# Design review: a nanobody against an Azospirillum cupin domain-containing protein

Target sequence: MSTLTVIENTADADVFTSSKLYPTAIAPTTPEVRVHVVHRSEDTGHTAGVWELTVGKCRLERTVDEVFVLLSGVWVLTADDGTVTTLRAGDTALLPKGWKGIGEVVETVRKVYATFPSRA

Starting nanobody (VHH): QVQLQESGGGLVQAGGSLRLSCAASGSTSGLKLTGWYRQAPGKQRELLASISKSGNAVYADSVKDRFTISRDNAKNTVYLQINSLKPEDTAVYYCNSDDGDGGNPEREYWGQGTQVTVSS

The site on this cupin domain-containing protein centred on a strand carrying Lys20 and Leu21 and the following loop through Pro23 and Thr24. Nearby lay the target's Val35, Arg40, Trp51 and the stretch from Arg59 to Thr63. The starting nanobody met the Pro23 loop with CDR1, CDR2 and framework residues, while CDR3 reached Lys20, Val35 and Arg62.

All structures and changes in binding were computed, not measured. Numbering is sequential along each chain, rather than by an antibody scheme. Every substitution was made in the nanobody, and each mutant was built on and compared with the running best.

## p.Val58Ala

Val58 in CDR2 packed against target Thr24. The p.Val58Ala mutant was predicted to lose affinity. It had no reliable pose, but alanine probably left too little side chain to cover the threonine. The starting design remained the running best.

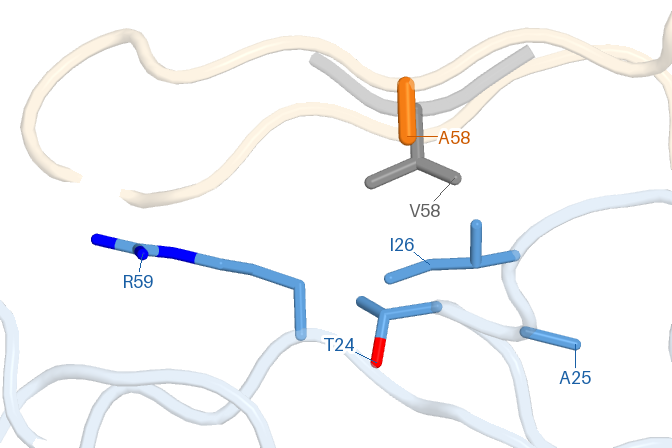
The p.Val58Ala site near target Thr24 and Arg59, with the old side chain gray, the new one orange and target residues blue. Dashes in these pictures mark polar contacts in a single prediction; a bond that most other predictions lack is treated as absent in the text.

## p.Ser54Tyr

Ser54 in CDR2 hydrogen-bonded to target Glu61. Under p.Ser54Tyr, predicted affinity went down, and the mutant was dropped. Its placement was uncertain. Tyrosine keeps a hydroxyl, but on a large ring that may not have fitted where serine did.

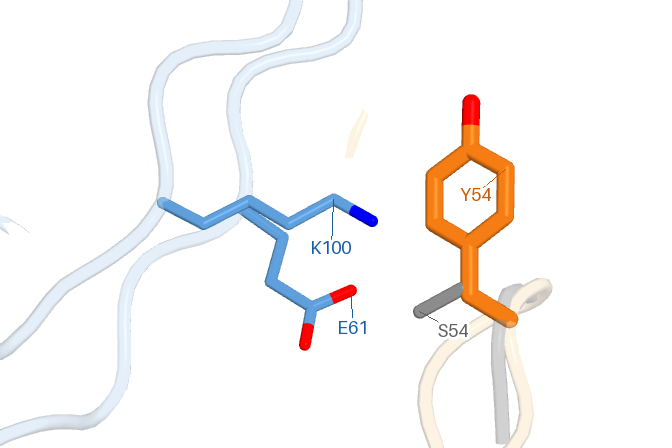
The p.Ser54Tyr mutant laid onto the earlier pose, beside target Glu61 and Lys100.

## p.Arg107Gln

Arg107 in CDR3 sat close to target Arg40, a like charge. Per the model, binding after p.Arg107Gln moved downward, so arginine stayed. No dependable pose emerged to explain this. Whatever the arginine contributed apparently outweighed any repulsion.

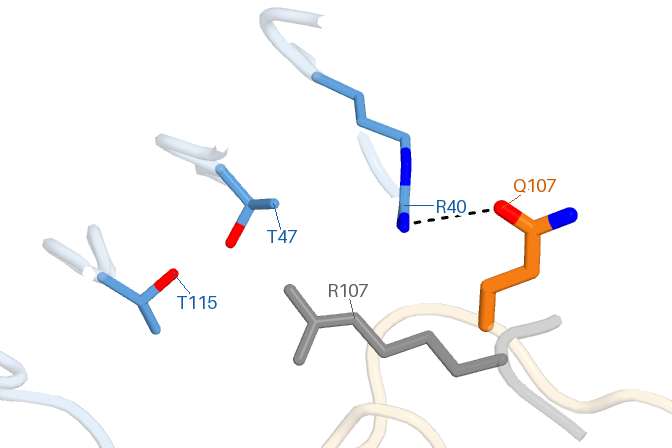
The p.Arg107Gln site with target Arg40, Thr47 and Thr115.

## p.Ser52His and p.Gly100Arg

Ser52 in CDR2 hydrogen-bonded to target Glu61, and Gly100 in CDR3 grazed target Thr63. Predicted affinity after the pair was greatly reduced, and neither was kept. The complex could not be modelled with confidence. Both substitutions put bulk in place of a small residue, and either could have been responsible.

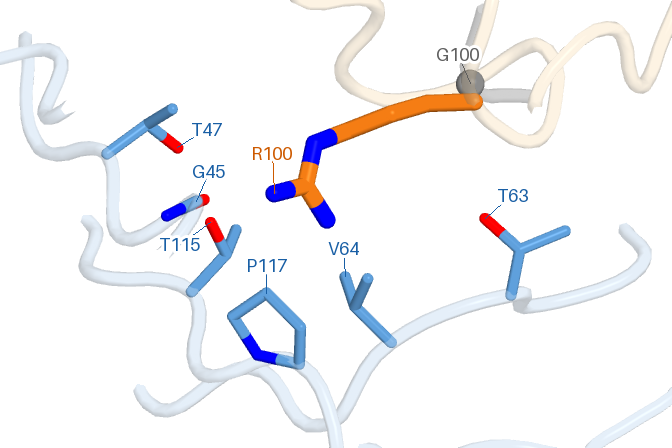
The p.Gly100Arg substitution laid onto the earlier pose, near target Thr63, Val64 and Pro117.

## p.Glu108Tyr

Glu108 in CDR3 packed against target Lys20 and formed a salt bridge with it. The p.Glu108Tyr mutant was predicted to lose much of its affinity and was discarded. Although its pose was unresolved, replacing the lysine's charge partner with a bulky neutral ring was a likely cause.

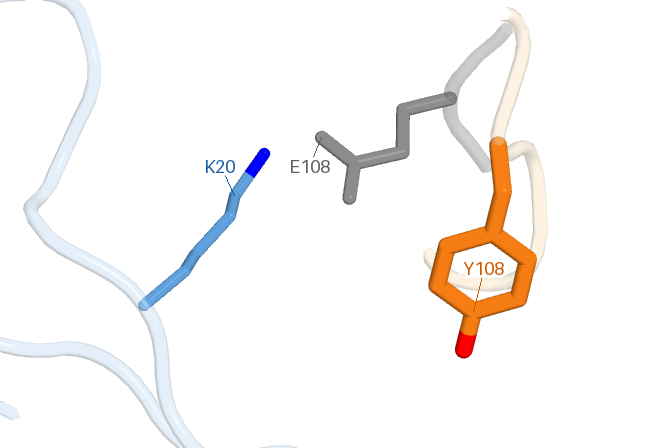
The p.Glu108Tyr mutant laid onto the earlier pose, beside target Lys20.

## p.Glu108Asp

The same Glu108, paired with target Lys20, was shortened by one methylene. Under p.Glu108Asp, predicted affinity went up, and this mutant became the running best.

Asp108 kept the salt bridge. Framework Tyr37 gained a hydrogen bond to the backbone of target Leu21, while the nanobody's Pro105 and Arg107 packed against target Ser19 and Arg40, respectively. In CDR2, Ser54 let go of target Glu61 and Asn56 of target Arg59. The shorter acid may have let the nanobody settle closer to the Lys20 strand, a shift worth more than those CDR2 contacts.

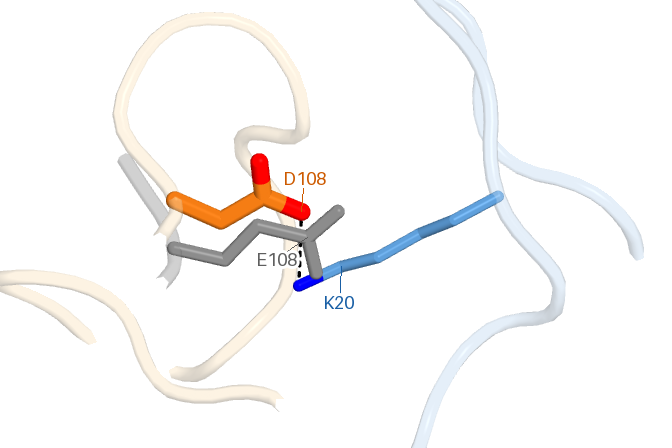
The p.Glu108Asp site with target Lys20.

## p.Val58Ala and p.Asp101Glu

Val58 rested on target Thr24, and Asp101 in CDR3 formed a salt bridge with target Arg62. Per the model, binding after the two substitutions moved downward, and both were set aside.

Ala58 packed against target Leu21 instead, Glu101 had no stable partner, and framework Asp61 came away from target Ala27. Since p.Val58Ala had already been unfavorable alone, it could account for the decline without any cost from the glutamate.

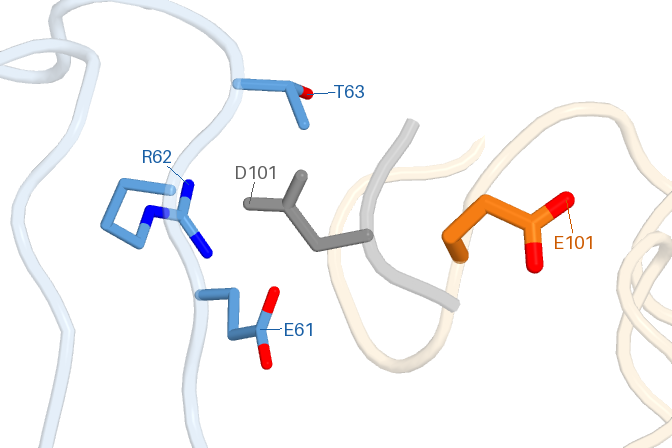
The p.Asp101Glu site with target Glu61, Arg62 and Thr63.

## p.Asn96Tyr

Asn96, at the base of CDR3, hydrogen-bonded to target Lys20 in the running best. Predicted affinity after p.Asn96Tyr was reduced, so asparagine was retained.

Tyr96 packed against target Pro23, while the nanobody's Ser50 lost its packing on that proline and Ser54 regained its bond to target Glu61. The ring seemed to displace an existing contact while depriving the lysine of a polar partner.

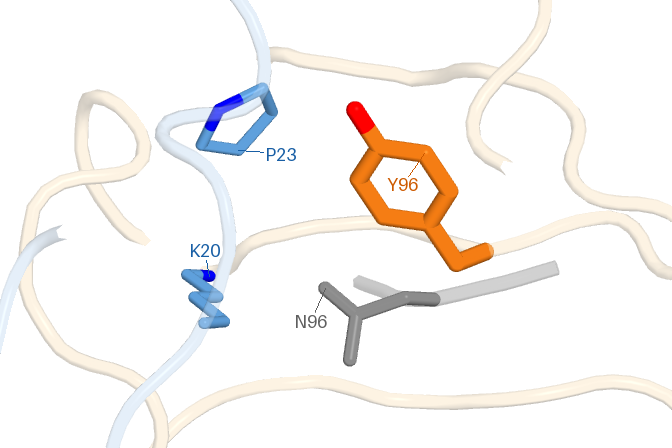
The p.Asn96Tyr site with target Lys20 and Pro23.

## p.Lys32Arg and p.Val58Leu

Lys32 in CDR1 had no persistent contact with the target, whereas Val58 packed against target Thr24. The double mutant was predicted to gain affinity and became the running best.

Arg32 also found no steady partner, and Leu58 stayed on the threonine. The backbone of nanobody Glu106 gained a hydrogen bond to target Arg40 as Arg107 stopped packing there, and nanobody Trp110 settled against target Lys20. Fuller coverage of the threonine would fit the earlier alanine result, but this mutant alone could not separate the two substitutions.

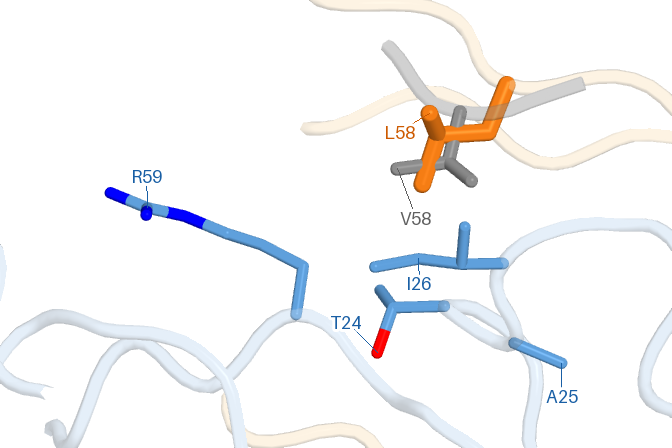
The p.Val58Leu site with target Thr24, Ala25, Ile26 and Arg59.

## p.Gly102Lys

Gly102 in CDR3 lightly touched target Lys20, Tyr22 and Pro23. Under p.Gly102Lys, predicted affinity went down sharply, and glycine was kept. The mutant had no trustworthy pose. The loop may have needed glycine's small size or backbone freedom, and a positive charge near target Lys20 and Arg62 could have added to the cost.

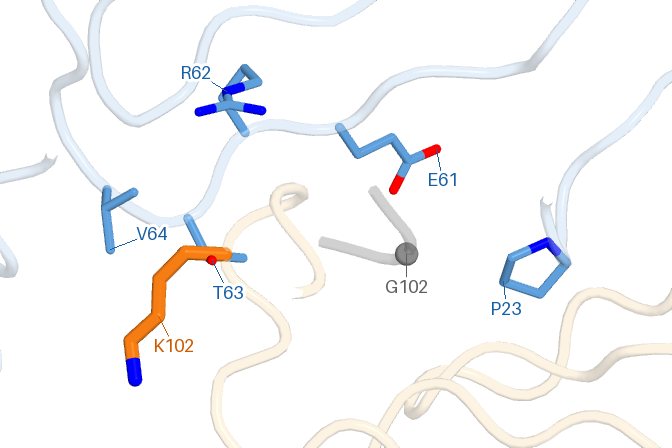
The p.Gly102Lys mutant laid onto the earlier pose, near target Pro23, Glu61 and Arg62.

## p.Leu33Arg

Leu33 in CDR1 packed against target Pro23 and Thr24. Per the model, binding after p.Leu33Arg moved downward, and the substitution was dropped.

Arg33 touched the same residues. The nanobody gained a salt bridge from Asp99 and packing from Arg107, both with target Arg40, but lost the Glu106 bond to that arginine and the Trp110 contact with target Lys20. A long, charged side chain was probably a poor match for this uncharged patch.

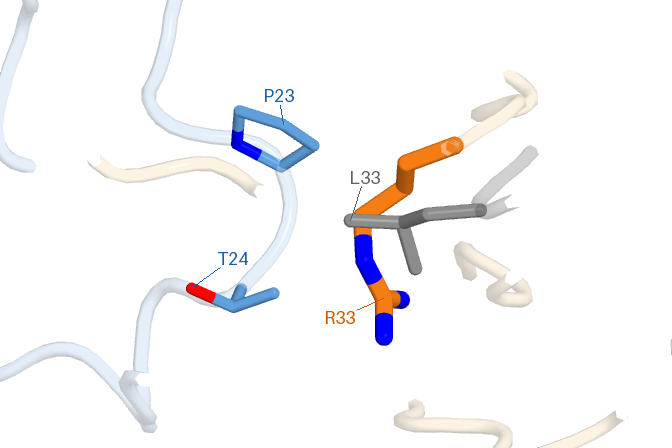
The p.Leu33Arg site with target Pro23 and Thr24.

## p.Asp108Leu

Asp108 packed against target Lys20 and held it in a salt bridge. Predicted affinity after p.Asp108Leu was greatly reduced, and aspartate stayed. No convincing pose was found. Leucine branches like aspartate but has no charge, so this result, like the tyrosine one, pointed to a need for an acid.

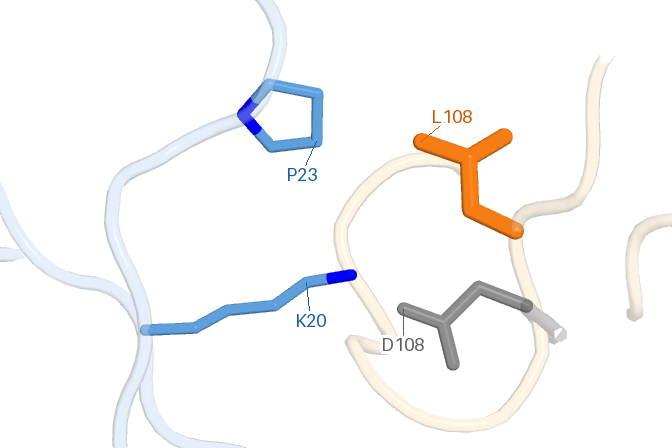
The p.Asp108Leu site with target Lys20 and Pro23.

## p.Asp98Gln

Asp98 in CDR3 also formed a salt bridge with target Lys20. The p.Asp98Gln mutant was predicted to lose a great deal of affinity and was not carried forward. Its binding mode was unclear, but a longer, neutral amide presumably could not stand in for the carboxylate.

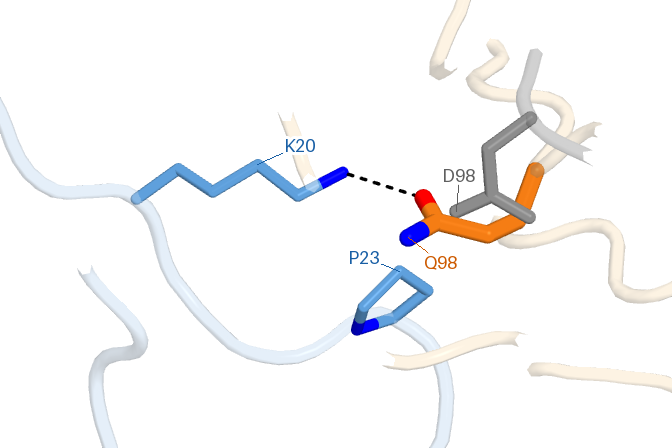
The p.Asp98Gln site with target Lys20 and Pro23.

## p.Asp108Glu

This substitution returned the starting glutamate to position 108, where aspartate packed and paired with target Lys20. Under p.Asp108Glu, predicted affinity went down steeply, leaving the running best unchanged.

Glu108 made both of the same contacts. However, nanobody Tyr37 lost its packing on target Leu21, and Asn96 and Trp110 both lost hold of target Lys20. Charge alone therefore seemed insufficient: the extra length probably disturbed the neighbors gathered around the lysine.

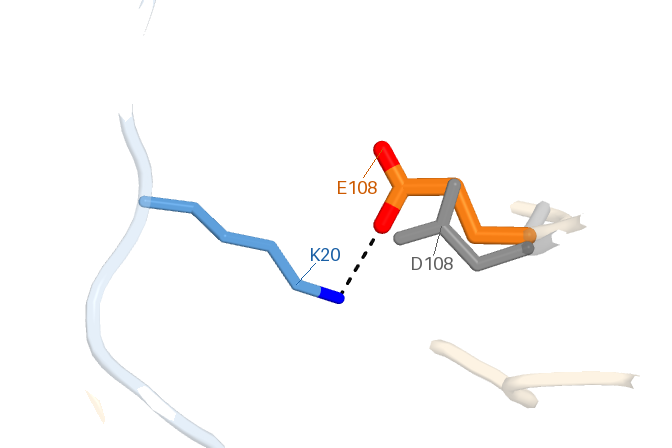
The p.Asp108Glu site with target Lys20.

## p.Asp98Thr

Threonine replaced Asp98, the other acid paired with target Lys20. Per the model, binding after p.Asp98Thr moved far downward, and aspartate was retained.

Thr98 only brushed target Lys20 and Pro23, and nanobody Asn96 lost its bond to the lysine. Nanobody Asp101 gained contacts with target Tyr22, Leu60 and Glu61, which did not compensate. With both a short and a long neutral replacement faring badly, the missing charge was the simplest explanation.

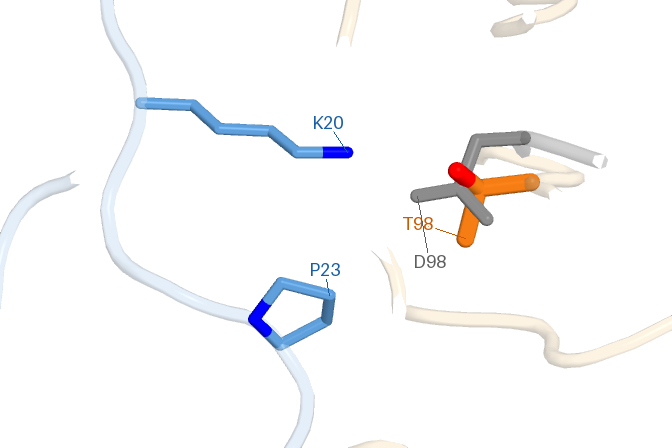
The p.Asp98Thr site with target Lys20 and Pro23.

## p.Asp101Glu

Asp101, the salt-bridge partner of target Arg62, was now changed on its own. Predicted affinity after p.Asp101Glu was essentially unchanged, and the running best stood.

Glu101 merely skimmed target Glu61, Arg62 and Thr63, while nanobody Arg107 resumed packing on target Arg40. This salt bridge appeared much more dispensable than those to target Lys20. The result also supported alanine as the main liability in the earlier pairing with p.Val58Ala.

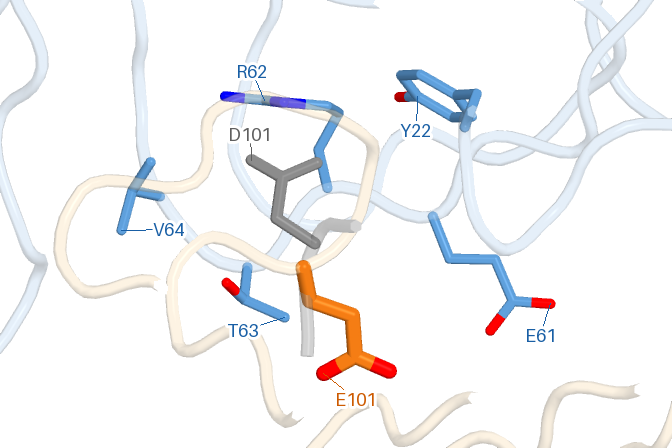
The p.Asp101Glu site with target Tyr22, Glu61, Arg62 and Thr63.

## p.Leu33Ile

Leu33, lying against target Pro23 and Thr24, was exchanged for its isomer. The p.Leu33Ile mutant was predicted to gain affinity and became the running best.

Ile33 kept the same partners. In CDR3, Glu106 traded its backbone bond to target Arg40 for a hydrogen bond to target Thr17 and packing on target Ser18, while Arg107 packed against target Arg40. The beta-branched side chain may have seated the nanobody slightly differently, though the local contacts did not explain the gain.

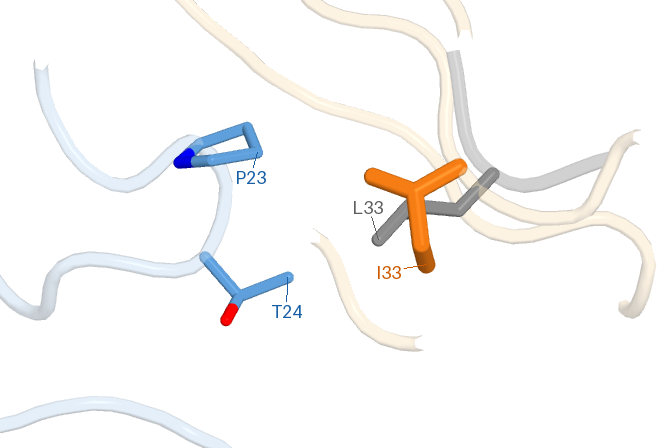
The p.Leu33Ile site with target Pro23 and Thr24.

## p.Arg32Lys

Arg32 now packed against target Thr63, and this substitution restored the starting lysine. Under p.Arg32Lys, predicted affinity held about steady, so arginine remained.

Lys32 made only glancing contact with the threonine, and nanobody Glu106 lost its packing on target Ser18. Either basic residue seemed acceptable. That suggested p.Val58Leu had supplied the earlier joint gain, although the background had since changed.

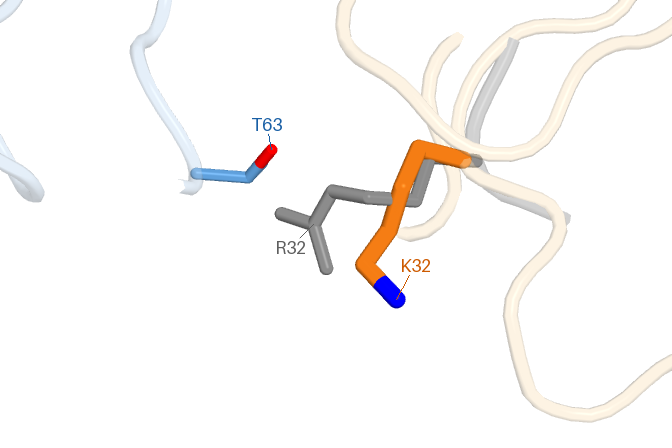
The p.Arg32Lys site with target Thr63.

## p.Asp101Glu and p.Gly102Ser

Asp101 now hydrogen-bonded to target Tyr22, packed on target Glu61 and paired with target Arg62. Gly102 lay lightly against target Lys20, Tyr22, Pro23 and Val33. Per the model, binding after the two substitutions moved far downward, and neither was adopted.

Glu101 bonded to target Thr63, and Ser102 to target Glu61 and Arg62. Meanwhile, nanobody Pro105 left target Ser18 and Ser19, and Glu106 lost target Thr17. The loop appeared to have shifted away from that strand. Serine was the likelier cause, given the earlier tolerance of Glu101 and the cost of Lys102, but it was never tested alone.

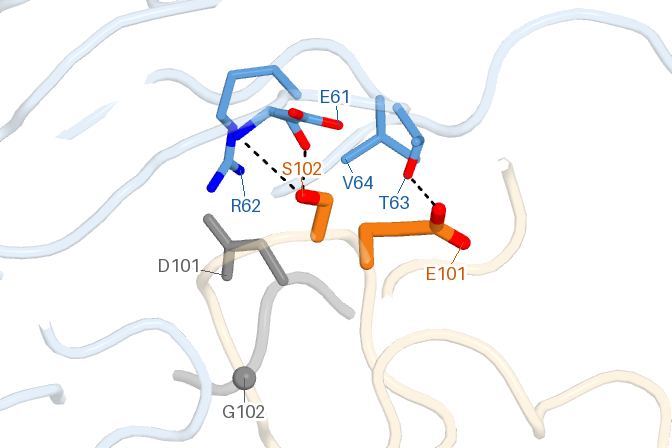
The p.Asp101Glu and p.Gly102Ser sites near target Glu61, Arg62 and Thr63, with the old nanobody laid onto the new pose.

## The resulting design

Best design overall: QVQLQESGGGLVQAGGSLRLSCAASGSTSGLRITGWYRQAPGKQRELLASISKSGNALYADSVKDRFTISRDNAKNTVYLQINSLKPEDTAVYYCNSDDGDGGNPERDYWGQGTQVTVSS

This design carried p.Lys32Arg, p.Leu33Ile, p.Val58Leu and p.Glu108Asp. It was predicted to bind far better than the starting nanobody, and its interface was modelled with confidence.

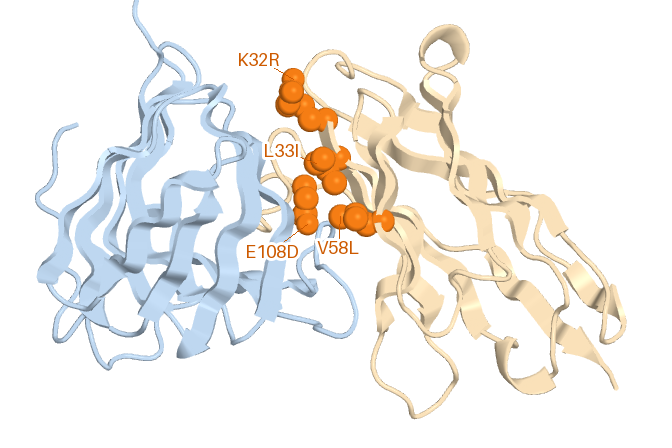
The whole final complex, with the target pale blue, the nanobody pale orange and side chains that differ from the start as orange spheres.

## What this target wants from a binder

Above all, the predictions favored a compact acidic and polar pocket around target Lys20, built from nanobody Asp98, Asp108 and Asn96. Neutral replacements for either acid were very costly, and position 108 preferred aspartate to glutamate.

Over target Pro23 and Thr24, they favored medium-sized aliphatic side chains: isoleucine at nanobody position 33 and probably leucine at 58. Nanobody Tyr37, Leu47 and Ser50 supported this region, while Pro105 and Glu106 lay along the target strand from Thr17 to Lys20, though none of these was varied.

The predictions also favored keeping nanobody Gly102 and Arg107. Despite its like charge, Arg107 packed on target Arg40 in the final model and formed a salt bridge with target Glu42. Nanobody positions 32 and 101 tolerated conservative exchanges.

Changes to avoid, on this computed evidence, were aromatic bulk at nanobody positions 54, 96 and 108, arginine at 33, alanine at 58, and new CDR3 contacts made at the expense of those with the target's Lys20 strand.